# Minibinder design against a Saprospira Nudix hydrolase domain-containing protein

Target sequence: MTSFHLGVGAIICSSDQQLFFVQQKDETYPLPQWRLALSVWGGAVEAEDESPEIALYRELQEELRWQPEQPPIFIGQFKIKSVQEFELCLFKIILPKEELEQLAQQPVYEGYGRLLDAESLQKYSWVWDLGTVIYQEIIEKGPKG

Starting binder: SKEKKLKILTETFLKKAQKLIQERREIKAQISPEEFEKLREIFPQKFRELLENYRKIRKKIKQ

This is the structural model for those sequences.
Amino acid sequence: MTSFHLGVGAIICSSDQQLFFVQQKDETYPLPQWRLALSVWGGAVEAEDESPEIALYRELQEELRWQPEQPPIFIGQFKIKSVQEFELCLFKIILPKEELEQLAQQPVYEGYGRLLDAESLQKYSWVWDLGTVIYQEIIEKGPKG
Amino acid sequence: SKEKKLKILTETFLKKAQKLIQERREIKAQISPEEFEKLREIFPQKFRELLENYRKIRKKIKQ
Repeated sequence: MTSFHLGVGAIICSSDQQLFFVQQKDETYPLPQWRLALSVWGGAVEAEDESPEIALYRELQEELRWQPEQPPIFIGQFKIKSVQEFELCLFKIILPKEELEQLAQQPVYEGYGRLLDAESLQKYSWVWDLGTVIYQEIIEKGPKG
Repeated sequence: SKEKKLKILTETFLKKAQKLIQERREIKAQISPEEFEKLREIFPQKFRELLENYRKIRKKIKQ
């Protein structure tokens, strides 16, 4: 298990938060307890990344071969206390529903892409136990939050 | 200083990324969805080149 102290991640959603496009880890994910669990699009900030924003653009390129037309919205930096501890720079990316559906039809290059509503997001396990921060900082606050 | 050069590199990368994204938006607005689909590989390729150039310049600064 590779240790890291800072990560970036994005939740991609419609402006009304009726639909979310998230990653689902596949059956080969190294941590067995989180195979098929949900995740943000993102990963560890690498030494070459001079900022979390650069790390996010790099991760979106790697995982989706895609970049948003609107700048990602920075939600905050949160300490994640799971099987290990690290800081997460969390972002929200808002797309029109039609663009979100089109994105969900494109290939993804890590895990599976899932297009889900807010209720469905809460029915899955999340890698690093991220479900709590995603609920508190994005879902519970709603589109205007 | 190396710190100043890295800060400028970061700001330059972000400005260039925004410019590429805006160019994609402008082309998408000017042509049909079918014509835009024929271009779907160009912008990911341009963005990859931007990242590679960023990495090259960063490596020179860190030497």

All structures and binding effects described here were predicted by computation, not measured in a laboratory.

## 1. Positions 14 and 48

Changing L to V at position 14 and R to W at position 48 made predicted binding far weaker. On binder helix 1, L14 had rested against target Y57, which a shorter valine may not reach; R48, on helix 2, had only grazed target Q61. The variant had no reliable pose, so the starting design remained the incumbent.

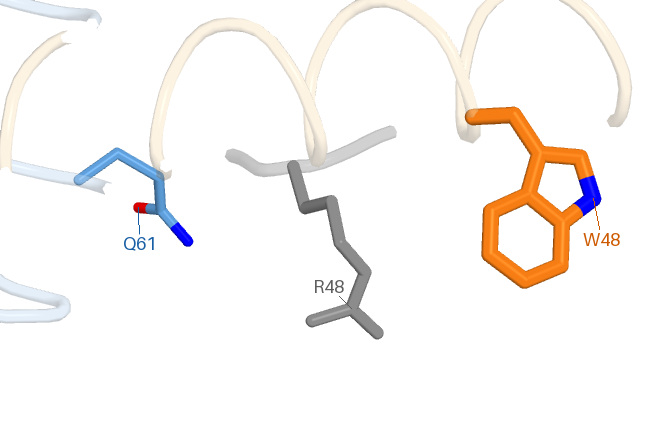
R to W at position 48 near target Q61, overlaid on the earlier pose, with the old side chain gray, the new one orange and target residues blue. The close-ups each come from a single predicted structure, whose polar contacts are dashed; a bond that most other predictions lack is treated as absent in the text.

## 2. Positions 6 and 28

L to M at position 6, with K to W at position 28, was predicted to be very damaging. In helix 1, L6 had touched target E50, and K28 had formed salt bridges with target E69 and E99. Tryptophan cannot pair charges, which may explain why no dependable pose emerged.

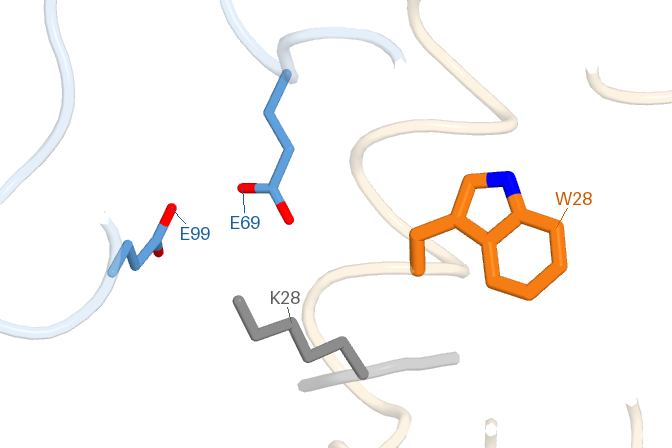
K to W at position 28, overlaid on the earlier pose, with target E69 and E99.

## 3. Positions 24, 28 and 40

Predicted affinity was much lower with R to Q at position 24, K to R at position 28 and R to Q at position 40. Binder R24 had shared target E69 with K28, while R40 hydrogen-bonded to target Q106. The edits removed two positive charges facing a largely acidic surface, but the uncertain pose left the cause open.

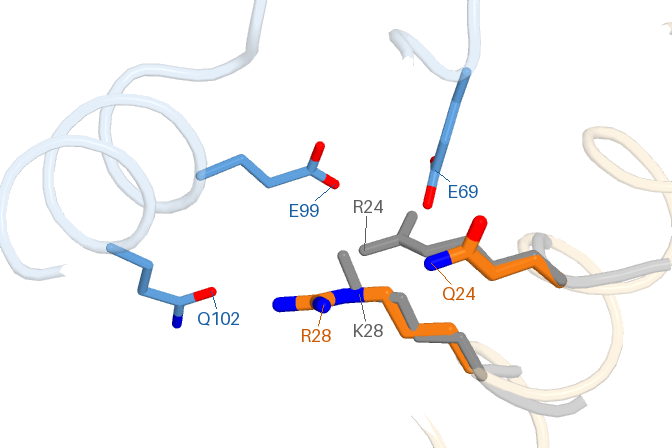
The edits at positions 24 and 28, overlaid on the earlier pose, with target E69, E99 and Q102.

## 4. Positions 13 and 48

F to W at position 13 and R to Q at position 48 were together predicted to destabilize the complex severely. Binder F13 had covered the hydrophobic target pair I54 and Y57. A larger ring may have fitted poorly there, though the variant could not be placed reliably.

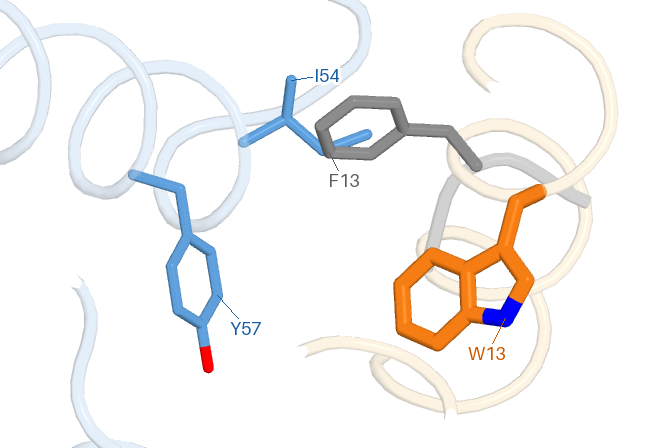
F to W at position 13, with target I54 and Y57.

## 5. Positions 6, 51 and 58

This step combined L to F at position 6, L to R at position 51 and R to V at position 58, and predicted binding was far weaker. The pose became uncertain. Binder L51 had lain against target R58 and Q61, where arginine risks repulsion. Binder R58 had hydrogen-bonded to the backbone of target A47 and E48 and paired with E50; a valine side chain can do neither.

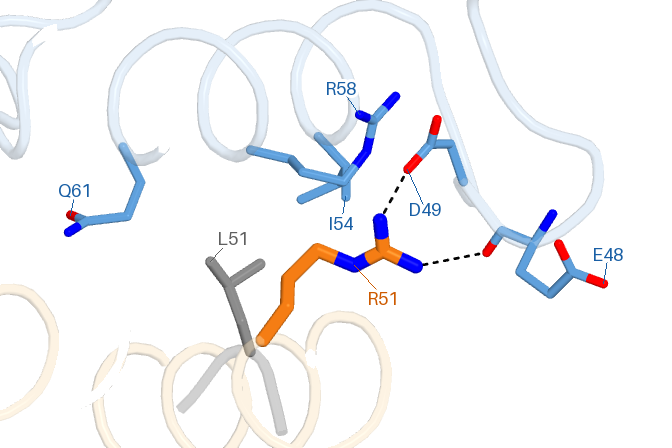
L to R at position 51, with target I54, R58 and Q61.

## 6. Positions 21 and 58

With I to F at position 21 and R to K at position 58, predicted affinity was lower. Binder I21 had nestled against target Y57, Q67 and E69, where a ring might be crowded. Lysine kept the charge at 58 but offered fewer hydrogen-bonding groups. No trustworthy pose was available to test either idea.

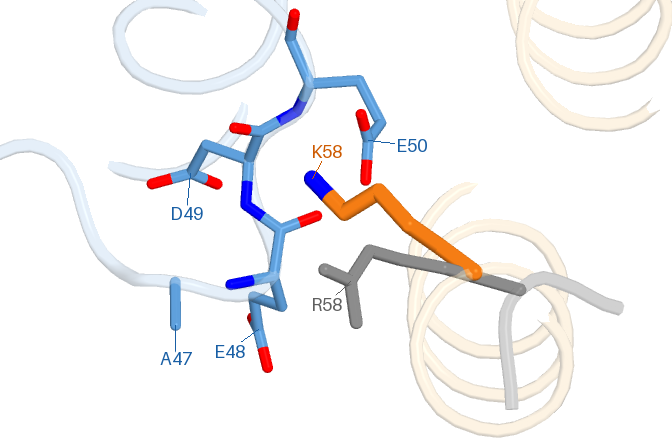
R to K at position 58, overlaid on the earlier pose, with target A47 through E50.

## 7. Positions 44 and 51

P to S at position 44 plus L to R at position 51 was predicted to be highly damaging. In helix 2, P44 had touched target R65 and made a backbone hydrogen bond to Q61. The pose was again unresolved, consistent with arginine at 51 being unwelcome beside target R58.

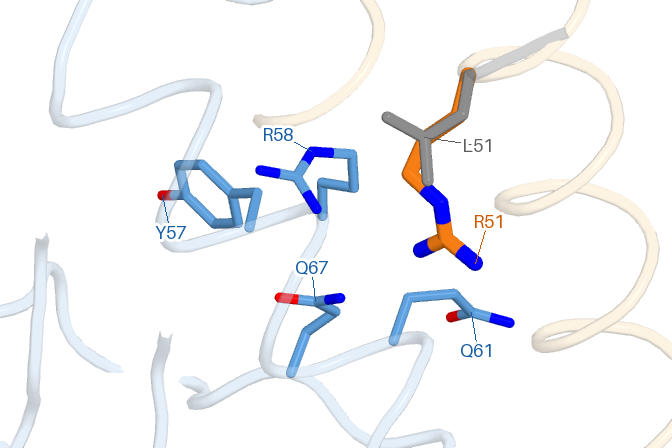
L to R at position 51, overlaid on the earlier pose, with target Y57, R58, Q61 and Q67.

## 8. Positions 18 and 28

Q to R at position 18 and K to R at position 28 were predicted to be advantageous, and this variant became the incumbent. In helix 1, R28 kept the salt bridges to target E69 and E99, while R18 brushed Y57, where Q18 had made no lasting contact. Binder A17 and F43 gained packing against target Y57 and Q67, respectively. Arginine at 28 was therefore unlikely to have been the sole problem in step 3.

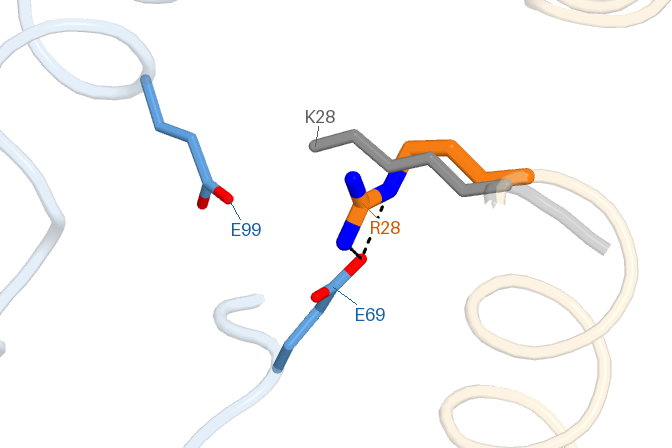
K to R at position 28, with target E69 and E99.

## 9. Positions 14 and 54

Predicted binding became much weaker after L to V at position 14 and Y to A at position 54. Binder Y54, in helix 2, had packed against target I54 and hydrogen-bonded to the backbone of E48 and E50. Alanine lacks both ring and hydroxyl, but the valine had also accompanied an unreliable pose in step 1, so either edit could have unsettled this one.

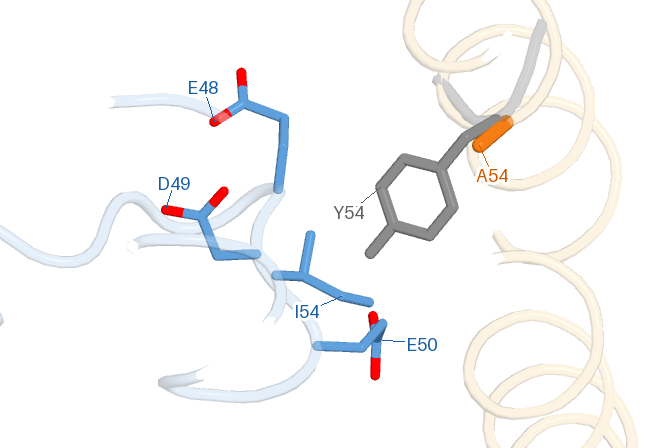
Y to A at position 54, overlaid on the earlier pose, with target E48, D49, E50 and I54.

## 10. Positions 10, 21 and 40

T to I at position 10, I to G at position 21 and R to Q at position 40 were predicted to stabilize the complex greatly, giving a new incumbent. Binder I10 kept threonine's contact with target I54 and added E50. G21 only skimmed target Q67 and E69, and position 40 stayed marginal to Q106.

Binder L14 now reached target I54, and R18 packed against and hydrogen-bonded to Y57, perhaps using room vacated by I21. These gains apparently outweighed lost contacts from binder F13 to Y57, R25 to the E69 backbone and R28 to E69. No edit could be credited alone.

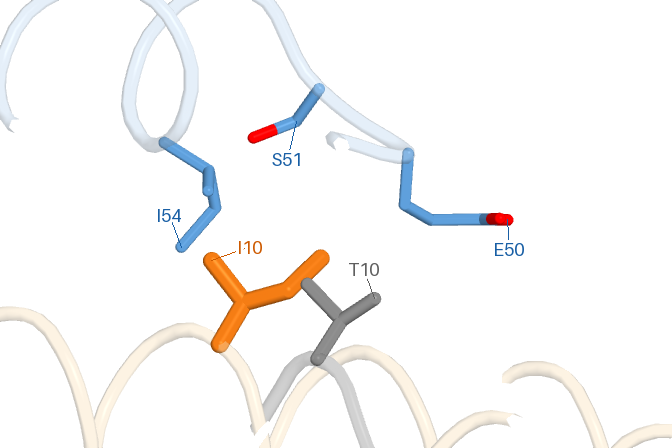
T to I at position 10, with target E50, S51 and I54.

## 11. Positions 31 and 44

I to V at position 31 and P to T at position 44 gave far lower predicted affinity. Position 31, in the binder's loop, stayed clear of the target. The pose shifted: T44 hydrogen-bonded to the backbone of target F74, whereas proline had touched R65. Binder L6 lost target E50, and R18 lost P68 and Q70.

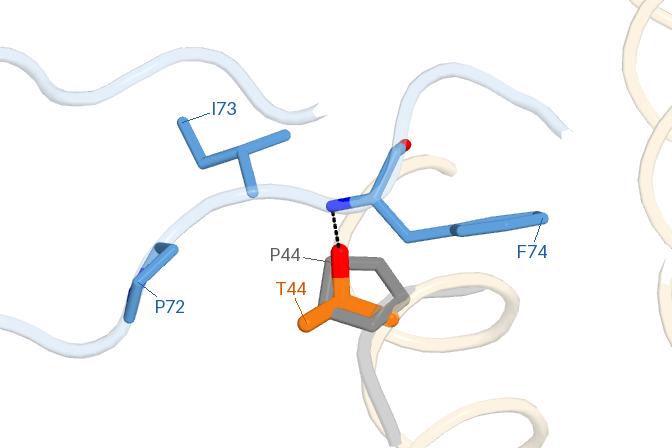
P to T at position 44, with the old binder overlaid on the new pose, near target P72, I73 and F74.

## 12. Positions 22, 24 and 49

The edits Q to K at position 22, R to Q at position 24 and E to K at position 49 were predicted to be severely damaging. Binder Q22 had leaned on target E69, R24 had grazed R65, W66 and Q106, and binder E49 had no stable contact. These modest contacts did not explain the loss of a reliable pose.

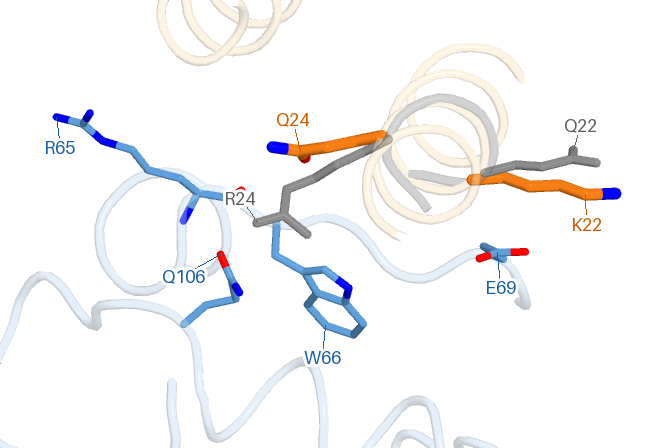
The edits at positions 22 and 24, overlaid on the earlier pose, with target R65, W66, E69 and Q106.

## 13. Positions 19, 44 and 48

K to E at position 19, P to T at position 44 and R to N at position 48 were predicted to be tolerated, without displacing the incumbent. Binder positions 19 and 48 stayed off the interface, and T44 lightly touched target Q61 and R65. Binder E41 lost its salt bridge to R65, possibly offset by a new hydrogen bond from Q40 to that residue's backbone.

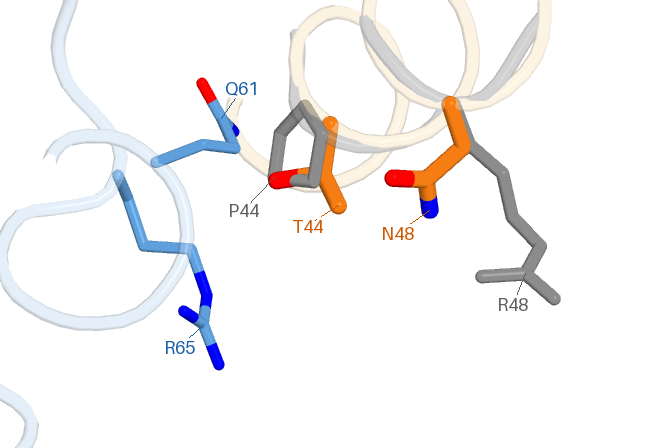
The edits at positions 44 and 48, with target Q61 and R65.

## 14. Positions 24 and 44

Pairing R to Q at position 24 with P to T at position 44 left predicted binding far weaker. As in both earlier variants carrying Q24, no dependable pose was found. Since T44 had been tolerated once, binder R24 may have mattered more than its faint contacts suggested.

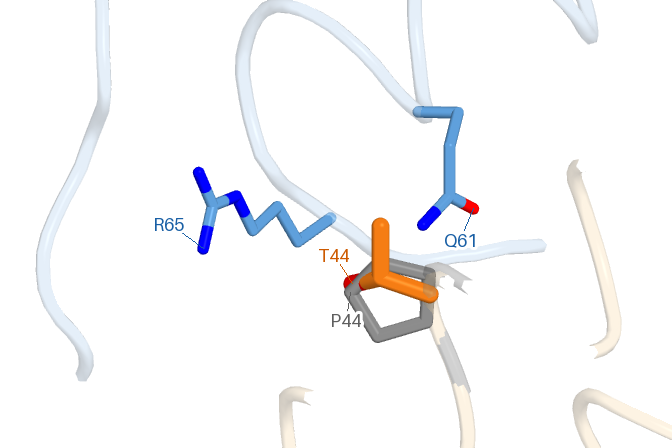
P to T at position 44, overlaid on the earlier pose, with target Q61 and R65.

## 15. Positions 22 and 33

Q to K at position 22 and P to K at position 33 were predicted to destabilize the complex strongly. Binder K22 still touched target E69 but formed no salt bridge, and position 33, in helix 2, remained unengaged. Binder R18 lost target P68, while R55 gained a salt bridge to E46. The contacts did not account for so large a drop.

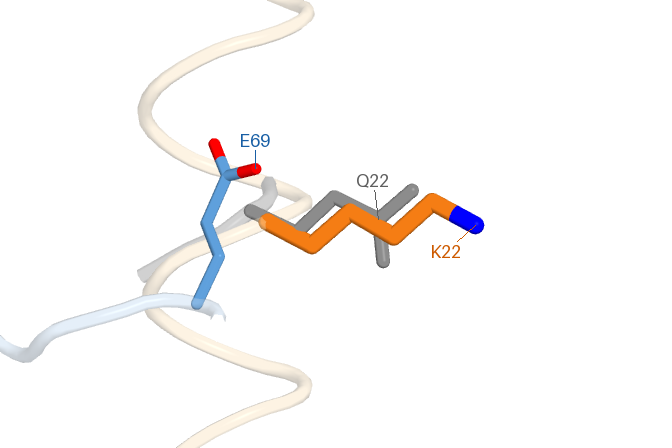
Q to K at position 22, with target E69.

## 16. Positions 18, 22 and 51

Predicted affinity was much lower with R to Q at position 18, Q to K at position 22 and L to F at position 51. Binder Q18 kept the hydrogen bond to target Y57 but lost P68 and Q70, suggesting that arginine's length helped. Binder F51 added target I54, while L14 lost it and F47 lost target R58. K22, still against target E69, was again a possible contributor.

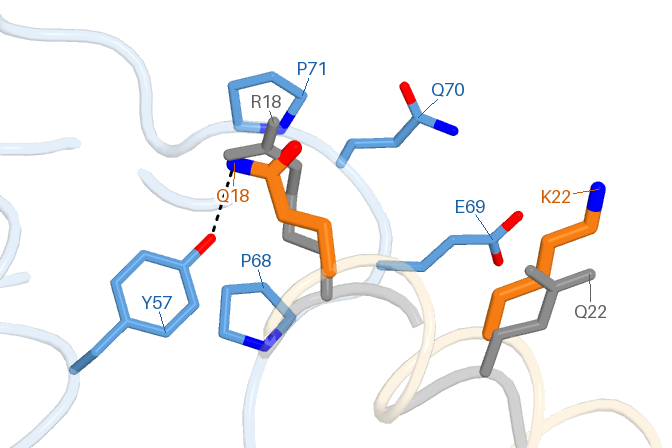
The edits at positions 18 and 22, with target Y57 and P68 through P71.

## 17. Positions 41, 44 and 55

Three helix 2 edits, E to D at position 41, P to Y at position 44 and R to K at position 55, weakened predicted binding. D41, probably too short, lost the salt bridge to target R65. Y44 packed against target Q61 and R65, while K55 kept the salt bridge to E48 but not the packing. Binder R18 also lost target P68.

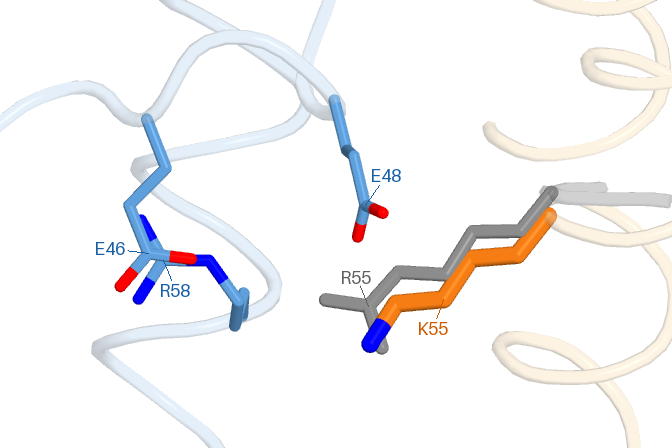
R to K at position 55, with target E46, E48 and R58.

## 18. Positions 41, 51 and 62

E to V at position 41, L to H at position 51 and K to N at position 62 were predicted to be very damaging. The edits removed the charges that had paired with target R65 and E50, and put a polar ring where leucine had met target R58. The variant could not be docked with any certainty.

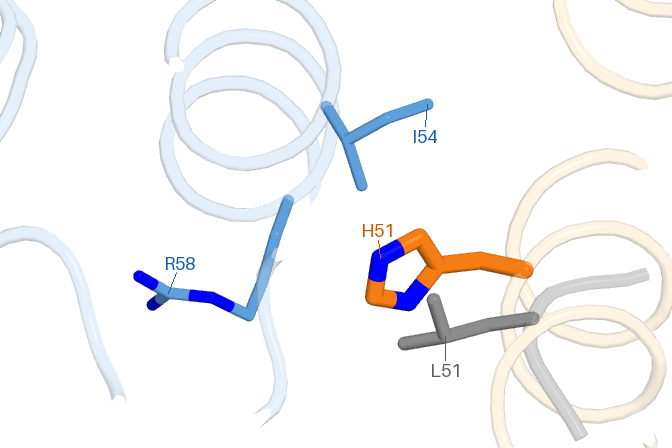
L to H at position 51, with target I54 and R58.

## Final design and what the target wants

The best design came from step 10 and carried I10, R18, G21, R28 and Q40. Its predicted binding was far stronger than the starting design's, with a confidently modelled interface.

Final binder: SKEKKLKILIETFLKKARKLGQERREIRAQISPEEFEKLQEIFPQKFRELLENYRKIRKKIKQ

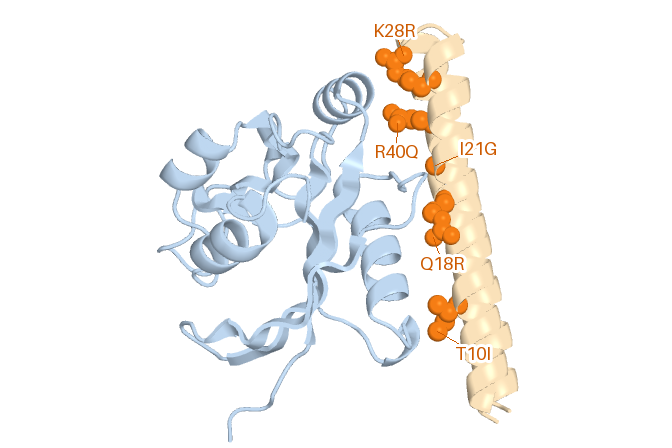
The final complex, with the target pale blue, the binder pale orange and side chains that differ from the start as orange spheres.

The predictions favored hydrophobic binder residues I10, F13, L14 and A17 over the target's I54 and Y57 patch, with Y54 adding packing and a backbone hydrogen bond. They favored a long arginine at 18, spanning target Y57 and the P68 to P71 loop, with glycine nearby at 21. Binder F47 and L51 covered target R58.

Complementary charges surrounded this core: binder R25 paired with target E69 and E99, R55 with E48, R58 and K62 with E50, and E41 with R65.

The predictions argued against valine at 14, lysine at 22, glutamine at 24, replacing L51, or shortening binder Y54 or R58. Because edits always came in groups, these cautions applied to the combinations tried and remained inferences for any single position.